Student: The target is small ribosomal subunit protein bS20 from Thermodesulfobacteriota: MAYHKSALKRARQSKERRMRNMSSKSMAKTAVKAVVAAVEENKAPEAGEALKKAVSVLQKIAGKKVIHRKKASRKISRLTRRVNKLDSAKAAPAA

The starting antibody Fv, numbered sequentially along each chain, is: VH: QVQLVESGGGVVKPGGSLRVSCVVSGFNIDDYDMHWVRQAPGKGLEWVSSIEDDFGIINYAESVKGRFTISRDNAKNSLYLQMNSLRAEDTAVYYCARALYYGPRDPYLDPWGQGTLVTVSS VL: QAVVTQPPSVSGAPGQRVIISCTGSGSNLGEDNKVHWYQQLPGTAPKLLIYGNNKRPSGVPDRFSGSKSGTSASLAITGLQAEDEADYYCQSEDDSLKMVFGGGTKLTVL

Co-folded model of the target and the binder:
């Protein structure tokens, strides 16, 4: 009993998984860069909103094992520190 | 066996450019945050730049921001520092180093390369 | 001036104990910061000596120890040996996630 469709199914599923992982990493990169940009522009409200999205994306891709959970935790912690420093410095727009 | 080897140092005139390189073996450079640290002759250590692992987030010391560019080539397992608009105060030994973390937030450097000397002189 | 300070030099006789201090602020050596130490022998690259305040990597003898209290950290070297003559740097990370080195301490073995 030879199921040549089984090999084609596995090949298709492997390609689809690779594409989803690349898309997940791209979404994470975009979300993280948005946090960094907002912090560098001293825009505290925008940084806080970007942080919420980045945390969500990083947690999601760690749950999918696209990245290790410890790496996701480290990146979340470090981004949160950058945003919190902006808040504690009263990151109101320059007058 | 983990090894970092810097190269590309030399003598350059003020305003000139130079690229230093760090070739890594024993680990994949894209799995770790990587740093450049410099040491002027007879002086202490000064952090220069870092590049994060998967997402390529980059940070610079204020003294080099806008003039220096850190990058990596994962296929060559290599780290680079492009230095433009060089000044006399950029004269130093430039070390590459791998960052490890104690917990989620406390990076330390292990190992270091042997360094490459950049001299900015008329 | 380094924002994290160390004495410029310390000295001790063979067999003695020396302490190298590292002093900063709440933003770089506060409660949430860990301190790491590096040894730089003459003419060589720095080498990790202590991480996470008080942990020794494999190959570092137990006569090297670290501690941290408040915004200060200390490296203690007991049973001082001639080969311990080197520069010693503490290192942390500030609240802006920039790596910060102390100014360095030259240890002379008398």
């Amino acid at each position: 009993m030879a199921y040549h469709k089984s090999a084609l199914k596995r090949a298709r599923q492997s390609k689809e998984r690779r594409m989803r992982n690349m898309s997940s990493k791209s979404m994470a990169k975009t979300a993280v860069k948005a946090v960094v940009a907002a912090v560098e522009e001293n825009k505290a409200p925008e940084a806080g909103e970007a942080l919420k999205k980045a945390v969500s994306v990083l947690q999601k891709i760690a749950g999918k094992k696209v990245i290790h959970r410890k790496k996701a935790s480290r990146k979340i912690s470090r981004l949160t520190r950058r945003v919190n420093k902006l808040d504690s410095a009263k990151a109101a727009p320059a007058a | 066996q983990v090894q970092l080897v810097e190269s590309g140092g030399g003598v350059v005139k003020p305003g000139g450019s130079l690229r230093v390189s760090c070739v890594v073996s024993g680990f994949n450079i894209d799995d770790y945050d990587m740093h450049w640290v410099r040491q002027a002759p007879g002086k202490g250590l000064e952090w220069v730049s870092s590049i994060e692992d998967d997402f390529g987030i980059i940070n610079y010391a204020e003294s080099v921001k806008g003039r220096f560019t850190i990058s990596r080539d994962n296929a060559k397992n290599s780290l680079y520092l492009q230095m433009n608009s060089l000044r006399a105060e950029d004269t130093a030994v430039y070390y590459c180093a791998r960052a490890l973390y104690y917990g989620p937030r406390d990076p330390y450097l292990d190992p270091w390369g042997q360094g490459t000397l950049v001299t900015v002189s008329s | 001036q380094a924002v994290v300070t160390q004495p410029p030099s310390v000295s001790g006789a063979p067999g003695q104990r020396v302490i190298i201090s590292c002093t900063g602020s709440g933003s770089n050596l506060g409660e949430d910061n860990k301190v790491h130490w590096y040894q730089q022998l003459p003419g060589t690259a720095p080498k990790l000596l202590i991480y996470g305040n008080n942990k020794r990597p494999s190959g570092v003898p137990d006569r090297f120890s670290g501690s941290k209290s408040g915004t200060s950290a200390s490296l203690a070297i007991t049973g001082l040996q001639a080969e311990d003559e080197a520069d010693y740097y503490c290192q942390s990370e500030d609240d802006s996630l920039k790596m910060v080195f102390g100014g360095g301490t030259k240890l002379t073995v008398l």

What is the site like?

Tutor: It is largely helical and rich in positive charge, with target K71, R74, K75, R78, R81, R82 and K85 beside a hydrophobic patch that includes A28, V32, V36 and L58. All structures and binding effects here are computed predictions, not laboratory measurements.

Student: Heavy-chain Y101 in CDR-H3 rests on target R74 and R78, and light-chain L97 in CDR-L3 on target R78, R81 and R82. What does Y101I/L97F do?

Tutor: It ranks lower than the start, which remains the incumbent. F97 keeps leucine's partners, but I101 loses R78. An aromatic ring may suit those arginines better, though either mutation could be responsible.

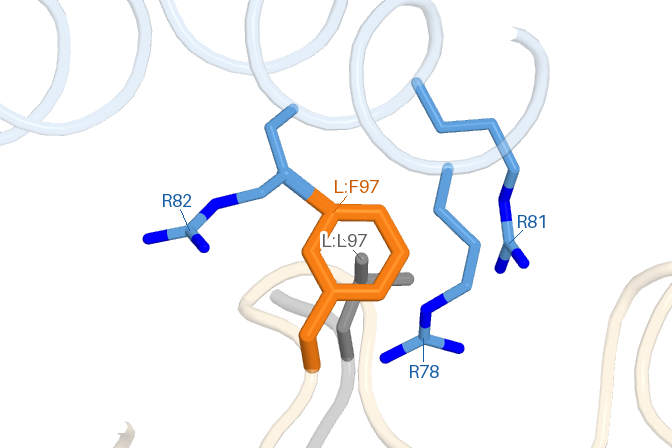
Light-chain L97F beside target R78, R81 and R82, with the old side chain gray, the new one orange and target residues blue. In every panel, a dashed line is a polar contact in that particular model; the text follows the consensus of the predictions, so the two can differ.

Student: In CDR-H2, heavy-chain D53 forms salt bridges with target K71, R74 and K75. What about D53I?

Tutor: The design ranks lower, and its placement on the target is uncertain. Isoleucine cannot pair with those positive charges, which probably explains the drop.

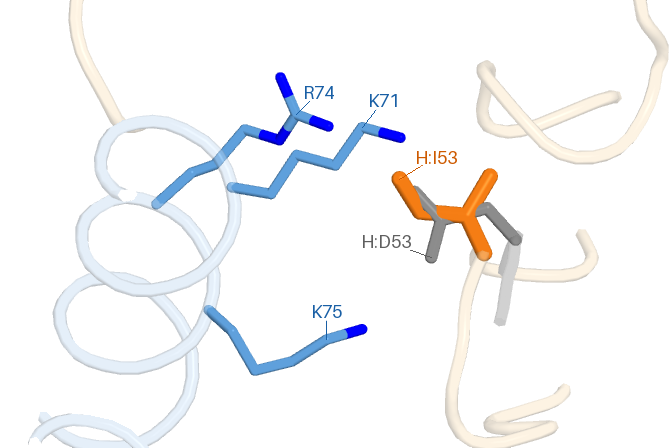
Heavy-chain D53I with target K71, R74 and K75.

Student: Its neighbor, heavy-chain D54, pairs with target K71. How does D54P fare?

Tutor: It is predicted to stabilize the complex and becomes the incumbent. P54 lies against target K75 and forms a backbone hydrogen bond with it. Heavy-chain D31 picks up K71 and heavy-chain F55 reaches target V32, although heavy-chain D53 loses its bridges to R74 and K75. Proline may hold the loop in a favorable shape.

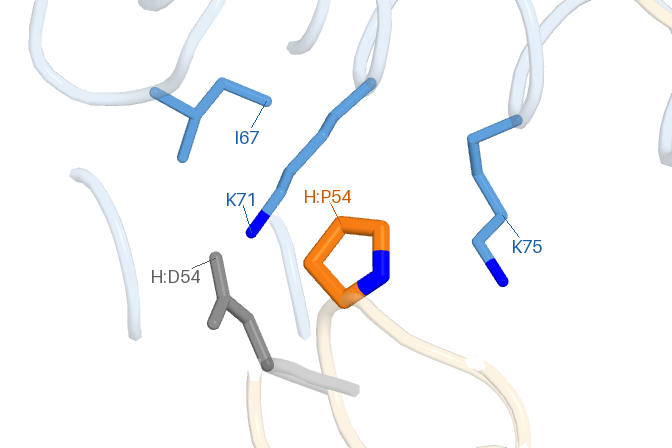
Heavy-chain D54P with target I67, K71 and K75.

Student: Heavy-chain D53 still pairs with target K71, and heavy-chain Y101 covers target R74 and R78. What happens with D53Q/Y101M?

Tutor: This ranks far lower, with no reliable binding mode. A charge and an aromatic ring disappear together, and either could matter.

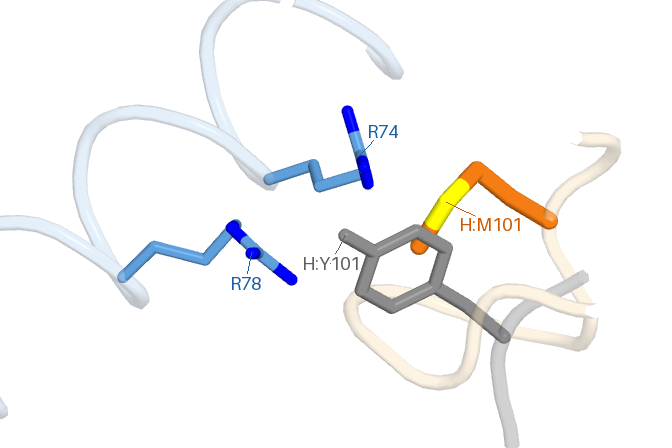
Heavy-chain Y101M with target R74 and R78.

Student: Heavy-chain R105 hydrogen-bonds to target S77 and, through backbone, R78, while lying against the like-charged R81. And R105E?

Tutor: It is predicted to destabilize the complex severely, leaving the docking uncertain. An acid looks attractive beside R81, so the contacts offer no clear explanation.

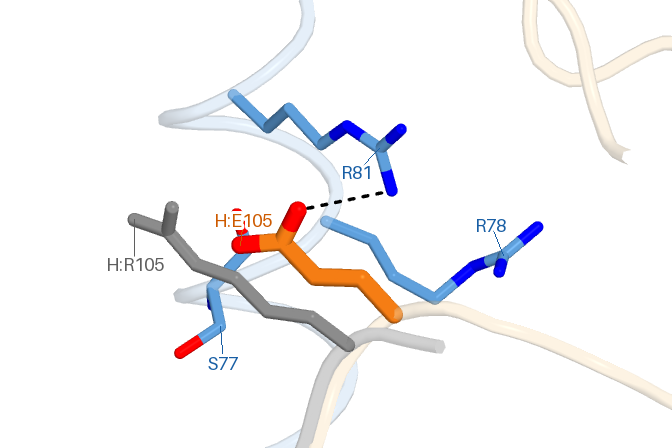
Heavy-chain R105E with target S77, R78 and R81.

Student: Heavy-chain F55 nestles among target A28, K29, V32 and L58, and light-chain D95 touches target K85. Where does F55Y/D95S land?

Tutor: About level with the incumbent, which stays. Y55 shifts to target K25, A28, I61 and I67, while S95 hydrogen-bonds to K85 and, through backbone, R81. The patch seems to accommodate either ring.

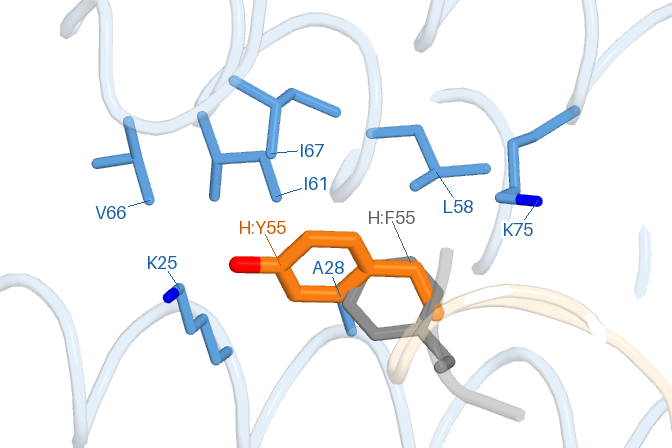
Heavy-chain F55Y with target K25, A28, L58, I61, V66, I67 and K75.

Student: Take heavy-chain Y101 alone, still against target R74 and R78. What does Y101F do?

Tutor: The ranking hardly moves, and the mutation is not kept. F101 covers the same arginines, suggesting that the hydroxyl is dispensable.

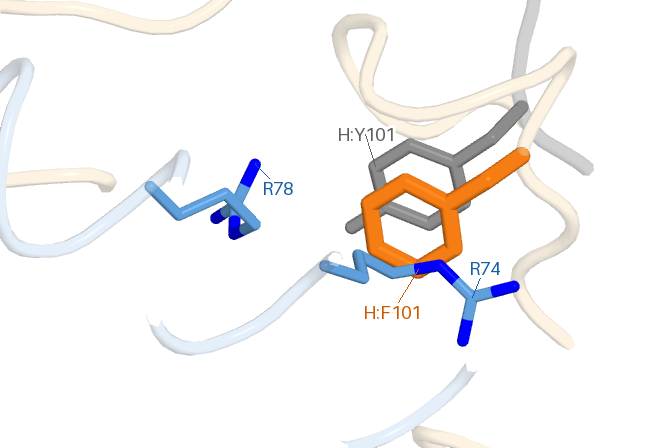
Heavy-chain Y101F with target R74 and R78.

Student: And light-chain D95S by itself, where the aspartate touches target K85?

Tutor: It ranks about the same and is set aside. S95 only grazes K85, while light-chain S96 gains a hydrogen bond to it, perhaps compensating.

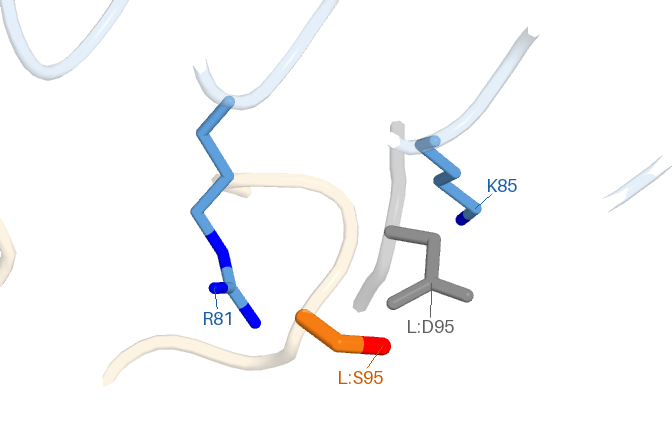
Light-chain D95S with target R81 and K85.

Student: Heavy-chain E52 forms salt bridges with target K75, R78 and R82. What follows from E52G?

Tutor: The design ranks lower. Glycine makes no lasting contact. Heavy-chain D33 and D53 gain bridges to target R74 and K75 respectively, but apparently cannot replace a glutamate so well placed among positive charges.

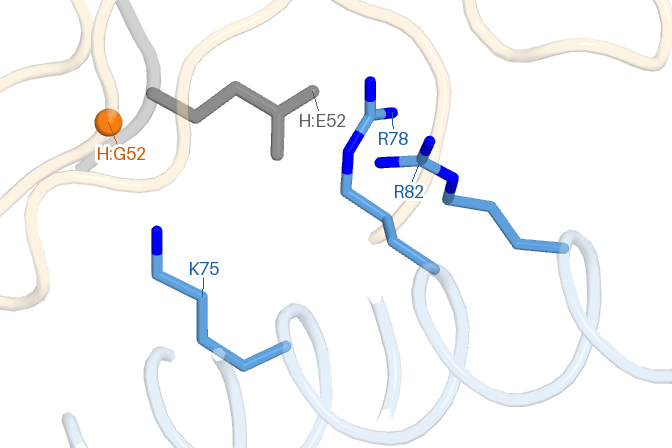
Heavy-chain E52G with target K75, R78 and R82.

Student: Heavy-chain P104 leans on target S77. How about P104A?

Tutor: Predicted stability is essentially unchanged, so the incumbent stands. A104 merely brushes target R74, S77 and R78, suggesting that proline contributes little here.

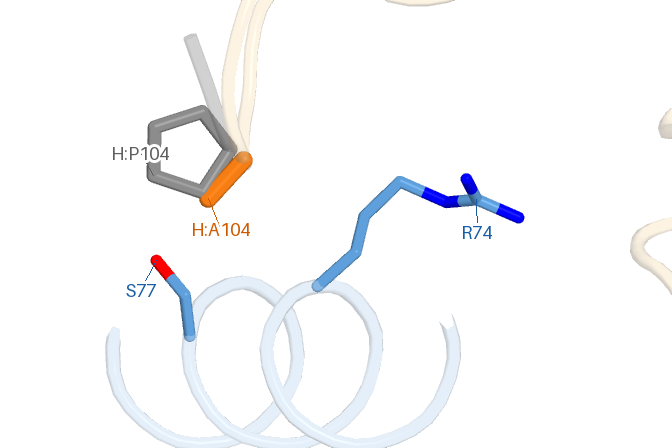
Heavy-chain P104A with target R74 and S77.

Student: Heavy-chain D31 in CDR-H1 pairs with target K71, and light-chain E93 with target R78. What does D31K/E93Q give?

Tutor: A far lower rank and no dependable pose. Reversing one charge and removing another plausibly weakens attraction to this basic surface, but their shares cannot be separated.

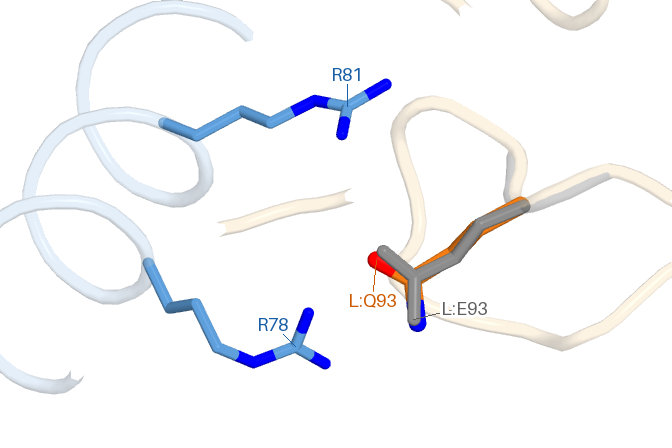
Light-chain E93Q laid onto the incumbent's pose, with target R78 and R81.

Student: Back to heavy-chain R105, which contacts target S77, R78 and R81. What about R105M?

Tutor: It ranks on a par with the incumbent and is not adopted. M105 lies along the same residues without the hydrogen bonds. A long, flexible side chain seems sufficient, even uncharged.

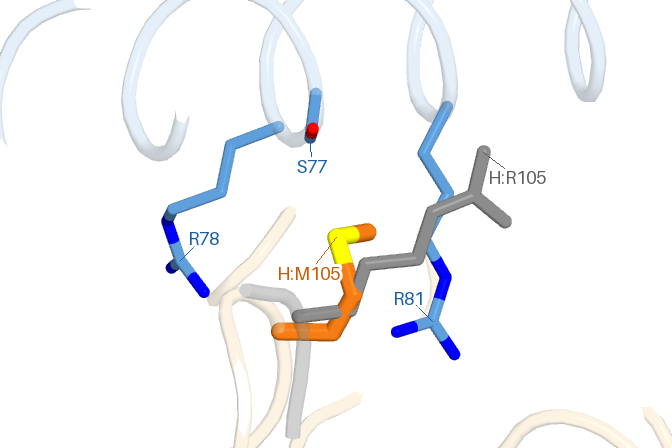
Heavy-chain R105M with target S77, R78 and R81.

Student: Light-chain L97 sits against target R78, R81 and R82. What is the effect of L97R?

Tutor: Strong destabilization is predicted, and the binder's position becomes doubtful. Leucine can cover the nonpolar stems of those arginines, whereas another arginine probably repels their tips.

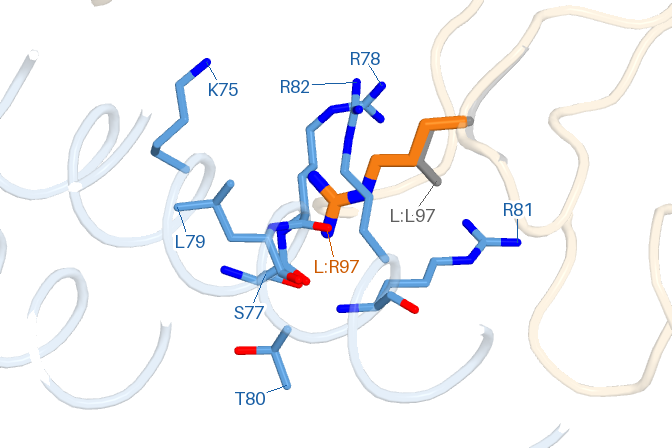
Light-chain L97R laid onto the incumbent's pose, with target K75 and S77 through R82.

Student: Heavy-chain G56 has no persistent target contact, and heavy-chain P104 touches target S77. How does G56D/P104V do?

Tutor: It ranks higher, and both mutations enter the incumbent. D56 and heavy-chain F55 gain backbone hydrogen bonds with target K33, while V104 spreads across target S73, R74 and S77. Broader packing and added negative charge may both help, but neither mutation is isolated.

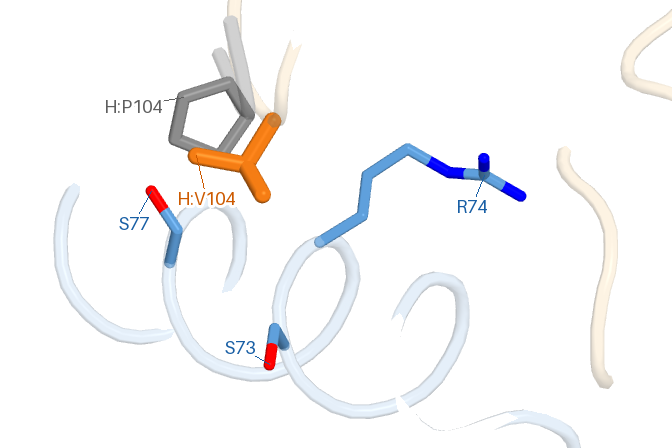
Heavy-chain P104V with target S73, R74 and S77.

Student: Heavy-chain I57 meets target V32 and V36. What happens with I57V?

Tutor: This design is predicted to stabilize the complex and takes over as incumbent. V57 retains only V36, but heavy-chain E52 now lies against target R78, and heavy-chain R105 gains a backbone hydrogen bond with target R81. The smaller side chain may let the surfaces settle together.

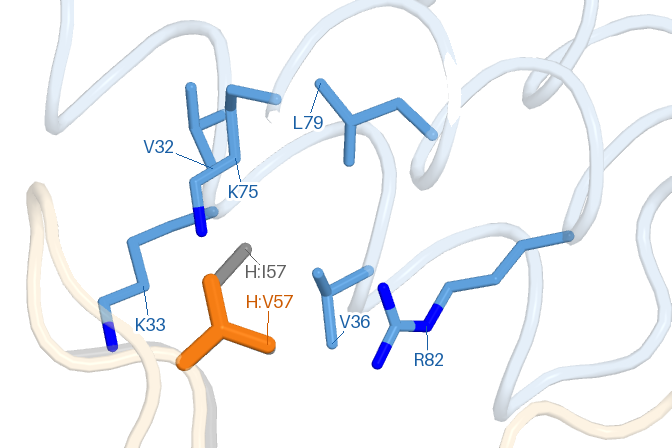
Heavy-chain I57V with target V32, K33, V36, K75, L79 and R82.

Student: With heavy-chain R105 now resting on target R81 and sharing that hydrogen bond, what does R105W do?

Tutor: It ranks far lower. W105 scarcely reaches target R78 and R81, and heavy-chain D31 and E52 lose their bridges to target K71 and R82 respectively. The rigid, bulky ring may fit poorly where arginine and methionine can bend.

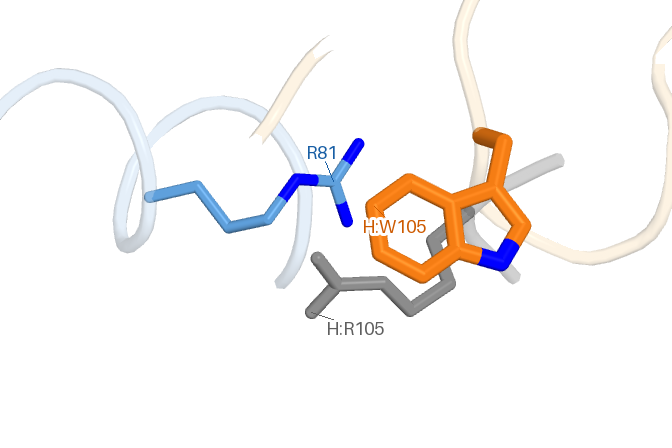
Heavy-chain R105W with target R81.

Student: Heavy-chain Y101 covers target R74 and R78, and light-chain D95 now forms a salt bridge with target K85. And Y101T/D95Y?

Tutor: The pair is predicted to destabilize the complex greatly. T101 loses R78, and Y95 touches target K85 and A89 without the bridge. Every design lacking a ring at heavy-chain 101 ranks lower, which suggests the ring matters, but each also carries another mutation.

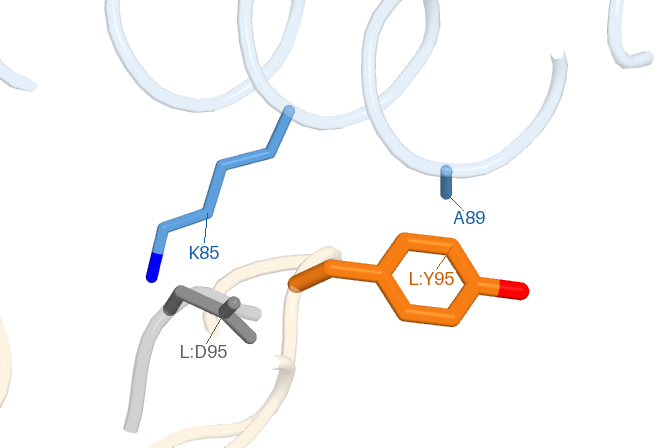
Light-chain D95Y with target K85 and A89.

Student: Which design is best overall?

Tutor: The one carrying heavy-chain D54P/G56D/I57V/P104V. It ranks far higher than the start, with a confidently predicted interface: VH: QVQLVESGGGVVKPGGSLRVSCVVSGFNIDDYDMHWVRQAPGKGLEWVSSIEDPFDVINYAESVKGRFTISRDNAKNSLYLQMNSLRAEDTAVYYCARALYYGVRDPYLDPWGQGTLVTVSS VL: QAVVTQPPSVSGAPGQRVIISCTGSGSNLGEDNKVHWYQQLPGTAPKLLIYGNNKRPSGVPDRFSGSKSGTSASLAITGLQAEDEADYYCQSEDDSLKMVFGGGTKLTVL

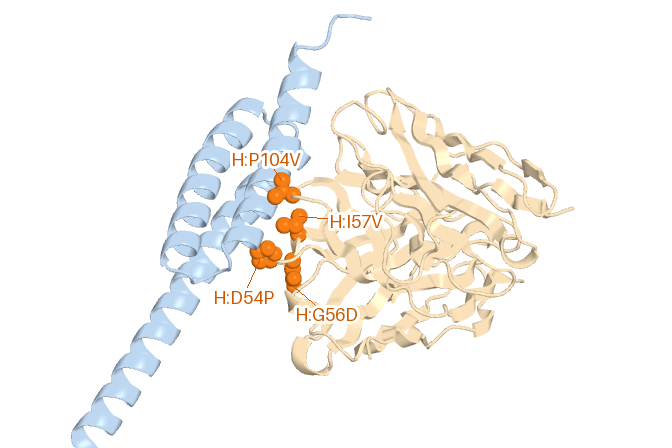
The whole final complex, with the target pale blue, the binder pale orange and side chains that differ from the start as orange spheres.

Student: So what does this target want from a binder?

Tutor: The predictions favor well-placed acids facing its basic helix, most clearly heavy-chain E52 near target K75, R78 and R82, and heavy-chain D53 near target K71 and R74. Heavy-chain D31 and light-chain E93 add salt bridges, though their evidence is joint. Not every acid is needed: proline is favored at heavy-chain 54, and serine is tolerated at light-chain 95.

They also favor nonpolar packing: an aromatic ring at heavy-chain 55 on the hydrophobic patch, valine at heavy-chain 57 against target V36, and, along the arginines, probably a ring at heavy-chain 101 and leucine at light-chain 97. Heavy-chain 105 suits a long, flexible side chain, and heavy-chain D56 and V104 are favored as a pair.

The changes to avoid, by these predictions, are removing the acids at heavy-chain 52 or 53, placing a positive charge at light-chain 97, and putting glutamate or tryptophan at heavy-chain 105.